Client: My target is phosphoglycolate phosphatase from Pseudomonadota: MYTTPTGLLLDFGSVITYSLFEKHRETEASLGLAPGSLTWLGPLDPESDELWRAMQRDEISERDYWAARASQLGAACGEPGWDMLALLKRLRHTEPDAAVRPQMLSLVRQVASRGIRVGILSNELELFYGEQFLKRLTIMSEISLVIDGSHSKILKPRPEAYAAAVAAMELPASSLLFVDDQLRNIVGAHQFGLQTQLFDLRDPAGACRAVLTRLGLAPITSC

My starting minibinder is: MTEYDFALRMYNLLQAFESNELSEEQKKEIKKKFKELMKEYESMNFDEFSSIFKFIIDKIEEKIE

Modelled complex:
Amino acid sequence: MYTTPTGLLLDFGSVITYSLFEKHRETEASLGLAPGSLTWLGPLDPESDELWRAMQRDEISERDYWAARASQLGAACGEPGWDMLALLKRLRHTEPDAAVRPQMLSLVRQVASRGIRVGILSNELELFYGEQFLKRLTIMSEISLVIDGSHSKILKPRPEAYAAAVAAMELPASSLLFVDDQLRNIVGAHQFGLQTQLFDLRDPAGACRAVLTRLGLAPITSC
Amino acid sequence: MTEYDFALRMYNLLQAFESNELSEEQKKEIKKKFKELMKEYESMNFDEFSSIFKFIIDKIEEKIE
């Protein structure tokens, strides 16, 4: 039994932004691959993605997962040896706001307008998106702080990652709602004492409504 | 059912216990669903679960005991 949270901690990738899993058709078109070439669906179909399940069991790192997927894409394009940076440079948006889920923009605006502090806790935001990406996002006007493990290597689900976020938010851990699409990160947050909400990529609109409900707010129609 | 799907379903039960003031009838329904899930998954080796997924199961068992 928890009190209503007074702060919100959001993962960035796949939560604020569309996931790469959702964008396979766009990725195939961008790289000149036949439709259906990309079959790894991660949380959209965990039964078909053993490597993603292995990551969730903490048997491989998130970096190992994406390195493998980048390598597979490079080979499919006839360019063996891609790392994640090579993949991301090929897929980088010219319109950064297009990467952001409209439901999350609406949610963050509503939450911030009620005086609820919103922060980002990400493992490799700068690595995945580049240094300047956040500065170009409209949603960032409503975000109070960003904890990015790209350089510190203090990563979820390690308790030190949550401790850093709690300290930066200046609220008790039990007053924070943590939202992430990866169950391993949710479990780590729960163990640390955060309130948690898994962000289900199969139903992003429903996930946003669940977050608003947890914060004691009425969902808006566009969300 | 994969280990991930099982853990996800267990997480949803844990959230139901922790996110609401529950009637005794609602607690009973959640305990029933937990037992049903454990039966469905009994052919899987629990000792092979990652420590992360095992935490969720153990936490629910604390709630129902």

Consultant: All the structures and binding outcomes here are computed predictions, not measurements.

Client: Is L22Y predicted to hold the target more firmly than the starting design, our baseline?

Consultant: No, less firmly. Neither leucine nor tyrosine at this binder loop position keeps steady contact with the target. Elsewhere, binder Tyr11 loses its hydrogen bond to the backbone of target Thr196 and its packing against Leu198, so the cost may be indirect.

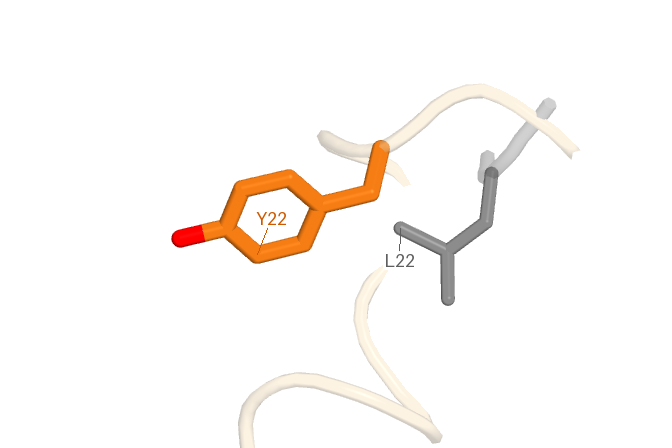
L22Y, with the old binder overlaid on the new pose, shows the old side chain in gray and the new in orange; target residues, blue in other close-ups, are too distant to appear. Throughout, dashed lines are the polar contacts of just the one model drawn; a bond that most other predictions lack is treated as absent in the text.

Client: How should Y4F rank against the baseline?

Consultant: Below it in predicted binding. Tyr4, in the binder's first helix, rests against target Pro46, Trp52, Arg53, Gln56 and Leu183. Phenylalanine loses Pro46 and Arg53, suggesting that the hydroxyl helps the ring fit this partly polar patch.

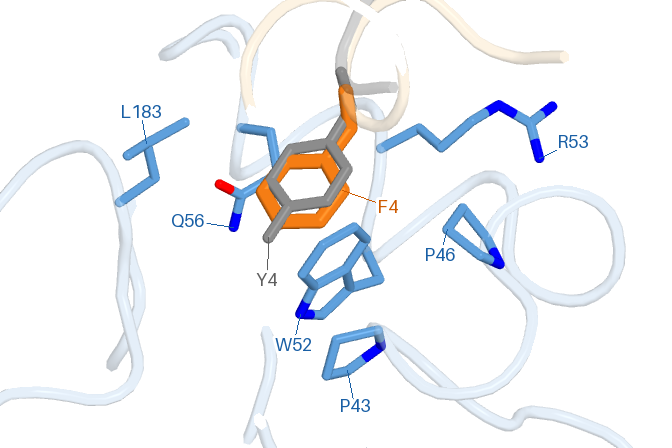
Y4F with target Pro43, Pro46, Trp52, Arg53, Gln56 and Leu183.

Client: I'm deciding whether to order I52R. Does it bind better or worse?

Consultant: Better, by prediction. Ile52, in the binder's third helix, lies against target Asp58, Arg184 and Val187. Arginine keeps those contacts, reaches Pro157 and forms a salt bridge with Asp58, probably a better match for that acid than a hydrocarbon. Binder Glu3 also pairs with target Arg57. I52R joins the baseline.

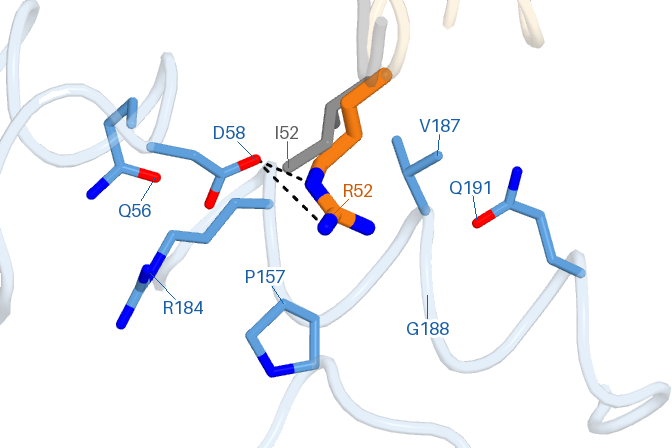
I52R with target residues including Asp58, Pro157, Arg184 and Val187.

Client: Does Q15N tighten the hold on the target?

Consultant: Yes, the modelled hold is firmer. Gln15, in the binder's first helix, hydrogen-bonds to the backbone of target Thr196, whereas asparagine bonds to Gln197 and Arg214. The shorter amide seems better placed among these polar groups. Binder Thr2 also gains a hydrogen bond to target Glu47, although the Glu3 salt bridge and binder Glu18's contact with target Tyr2 disappear. The baseline is now I52R/Q15N.

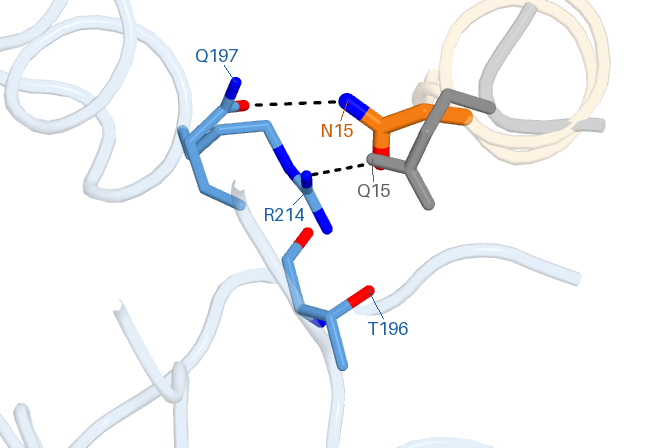
Q15N with target Thr196, Gln197 and Arg214.

Client: Where does Y11A rank?

Consultant: Far below the baseline in predicted binding. Tyr11, in the binder's first helix, nestles against target Leu183, Ile186 and Leu198, and hydrogen-bonds to Thr196 and the backbone of both Thr196 and Leu198. With alanine, no reliable bound arrangement emerges, presumably because a methyl group replaces neither the packing nor the bonds.

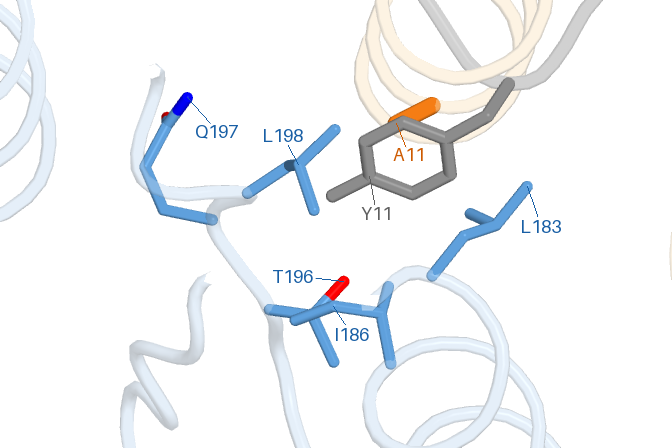
Y11A with target Leu183, Ile186, Thr196, Gln197 and Leu198.

Client: Would E18A bind better or worse?

Consultant: Worse; predicted binding drops. Glu18, late in the binder's first helix, hydrogen-bonds to target His190. Alanine cannot, and touches Arg214 instead, apparently a poor exchange. Binder Thr2 also loses its bond to target Glu47, and binder Glu3 its contact with Arg57.

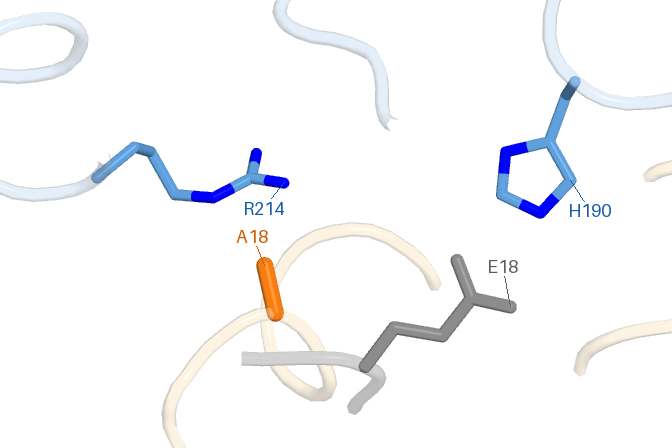
E18A with target His190 and Arg214.

Client: I'm curious whether L8A holds the target more firmly.

Consultant: No, less firmly in the prediction. At this first-helix position, leucine and alanine alike only graze target Leu183 and Leu198. Nearby, binder Asp5 gains a salt bridge with target Arg202 and Thr2 meets Pro46, but the Thr2 bond to Glu47 goes, as do binder Glu3's contact with Arg57 and Tyr4's with Arg53. Leucine may help seat this end of the helix.

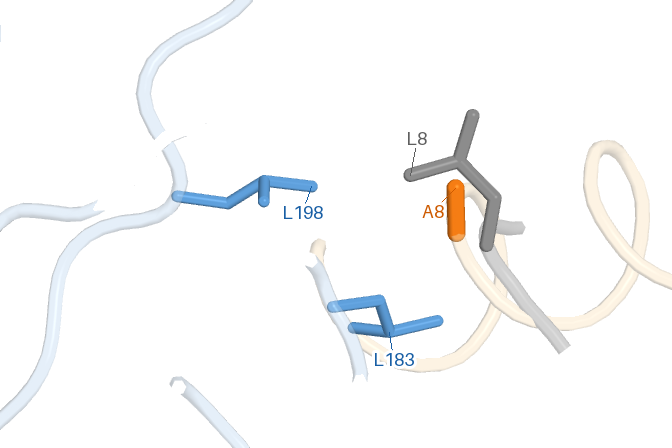
L8A with target Leu183 and Leu198.

Client: How does E18T compare with the baseline?

Consultant: Its predicted binding ranks lower. Threonine only brushes target Tyr2 and His190, without glutamate's hydrogen bond. Binder Asn15 also loses its bond to target Gln197, and binder Ile56 its contact with Leu183. Together with the alanine mutant, this suggests that bonding to His190 takes reach as well as polarity.

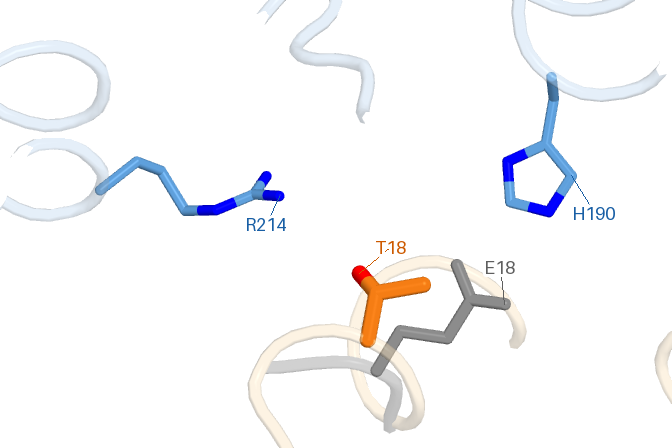
E18T with target His190 and Arg214.

Client: If I order Y4N, should I expect better or worse binding?

Consultant: Expect much worse. The baseline's Tyr4 lies against target Pro46, Arg53, Gln56 and Leu183, while the asparagine mutant has no dependable placement on the target. Since phenylalanine costs less, the broad ring probably matters most, and a small polar group cannot substitute.

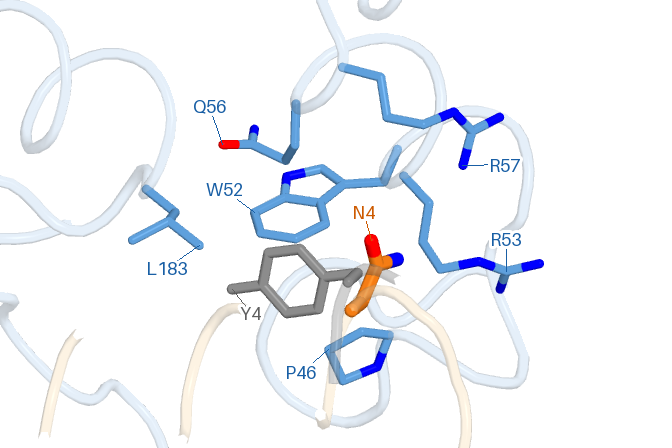
Y4N, overlaid on the earlier design's pose, with target Pro46, Trp52, Arg53, Gln56, Arg57 and Leu183.

Client: Does N20P give a firmer grip?

Consultant: No, the predicted grip is about as firm. Asn20, in the loop after the binder's first helix, skims target Tyr2. Proline sits against it more fully, but that peripheral contact seems to add little. The baseline keeps asparagine.

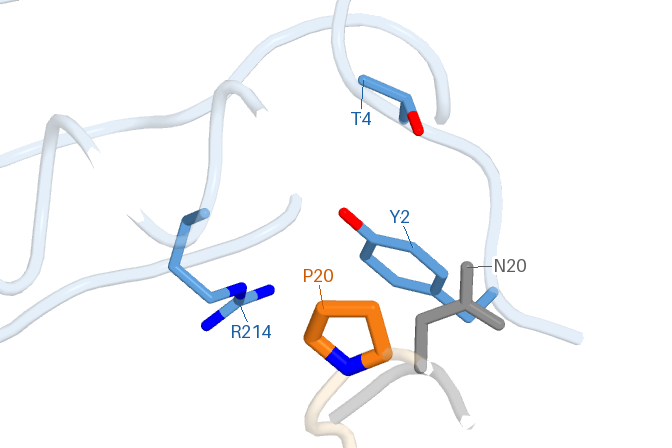
N20P with target Tyr2, Thr4 and Arg214.

Client: Where would you place Y11F?

Consultant: Far below the baseline in computed binding. Phenylalanine still meets target Leu183 and Ile186 and adds Val187, but loses the Leu198 contact and tyrosine's hydrogen bonds. Elsewhere, binder Thr2 and Asn15 lose their bonds to target Glu47 and Gln197, and Arg52 its packing against Asp58. Only a hydroxyl is removed, so it likely anchors the ring to the target's strand.

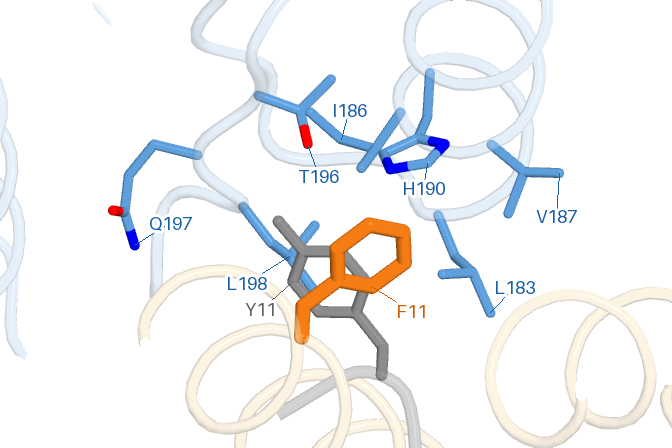
Y11F with target residues including Leu183, Ile186, Val187, Thr196 and Leu198.

Client: Is Y11I better or worse for binding?

Consultant: Much worse, by prediction. Isoleucine retains contact with target Leu183, Ile186 and Leu198, but its side chain cannot hydrogen-bond. The binder shifts: its Thr2 leaves target Glu47 and Arg53, while its Tyr4 meets Pro43 and Asp200 and bonds to the Phe199 backbone. Hydrophobic packing alone seems unable to hold the original position.

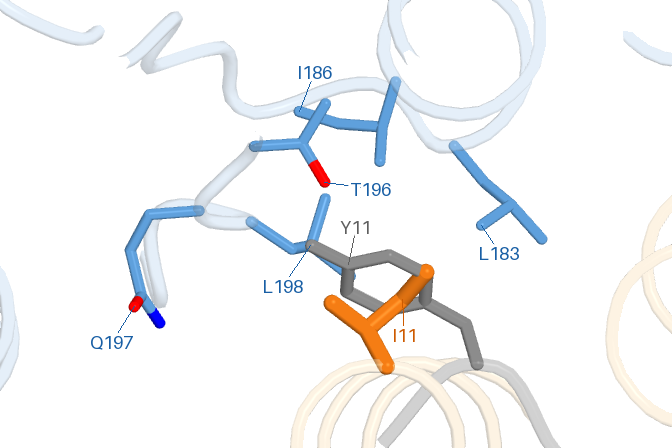
Y11I with target Leu183, Ile186, Thr196, Gln197 and Leu198.

Client: Would R52Q leave the target more firmly bound?

Consultant: No, the model has it less firmly bound. Glutamine gives up the salt bridge to target Asp58 and only lightly touches the surrounding residues, including Pro157, Arg184 and Val187. Binder Leu8 gains packing against target Leu198, while Thr2 loses its bond to Glu47. With isoleucine also inferior, arginine's charge and length both plausibly help.

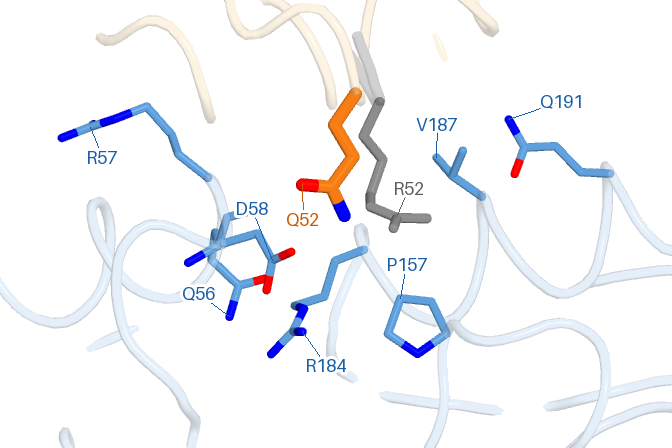
R52Q with target residues including Asp58, Pro157, Arg184 and Val187.

Client: How should L14Q be ranked?

Consultant: Far below the baseline in predicted binding. Leu14, in the binder's first helix, makes only glancing contact with target His190, yet glutamine leaves no credible bound arrangement. That contact doesn't explain so large a loss; perhaps leucine supports the packing of the binder's own helices.

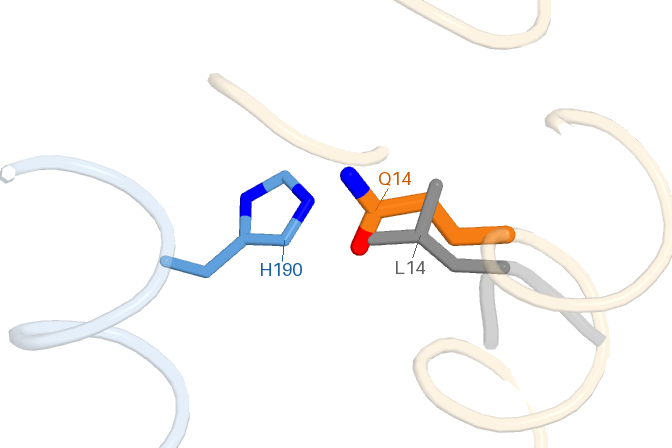
L14Q with target His190.

Client: I'm considering ordering N20A. Is binding better or worse?

Consultant: Better; predicted binding improves. Alanine, like asparagine, just grazes target Tyr2, so the contacts don't account for the gain. It might favor a helpful local backbone shape that proline does not. N20A is carried forward.

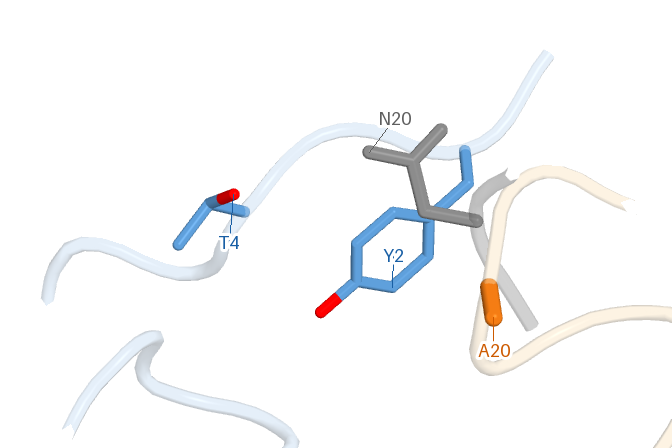
N20A with target Tyr2 and Thr4.

Client: Which design is best overall?

Consultant: Q15N/N20A/I52R, which has a confidently modelled interface and far better predicted binding than the starting design: MTEYDFALRMYNLLNAFESAELSEEQKKEIKKKFKELMKEYESMNFDEFSSRFKFIIDKIEEKIE

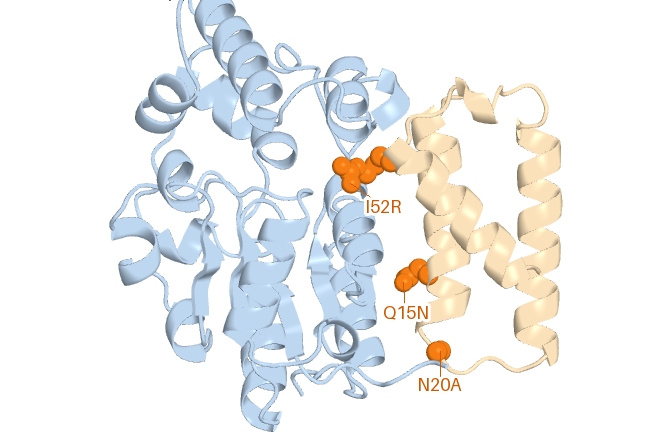
The final complex, with the target pale blue, the binder pale orange and the mutated side chains as orange spheres.

Client: What does this target want from a binder?

Consultant: Above all, the predictions favor tyrosines at binder positions 11 and 4. Tyr11 combines hydrophobic packing against target Leu183, Ile186 and Leu198 with hydrogen bonds to the strand at Thr196 and Leu198. Tyr4 spreads its ring across the target patch around Pro46, Arg53 and Gln56.

Around these, they favor polar side chains of suitable reach: binder Arg52 for target Asp58, Asn15 for Gln197 and Arg214, and Glu18 for His190. Binder Phe53, Phe55 and Ile56 cover the target helix around Leu183 and Val187, and Lys59 meets His190, though no mutant tests them.

The predictions also favor alanine at binder position 20 and leucine at 8, 14 and 22, despite little or no target contact. They argue against removing either anchoring tyrosine's ring or hydroxyl, shortening Glu18, neutralizing Arg52 or making Leu14 polar.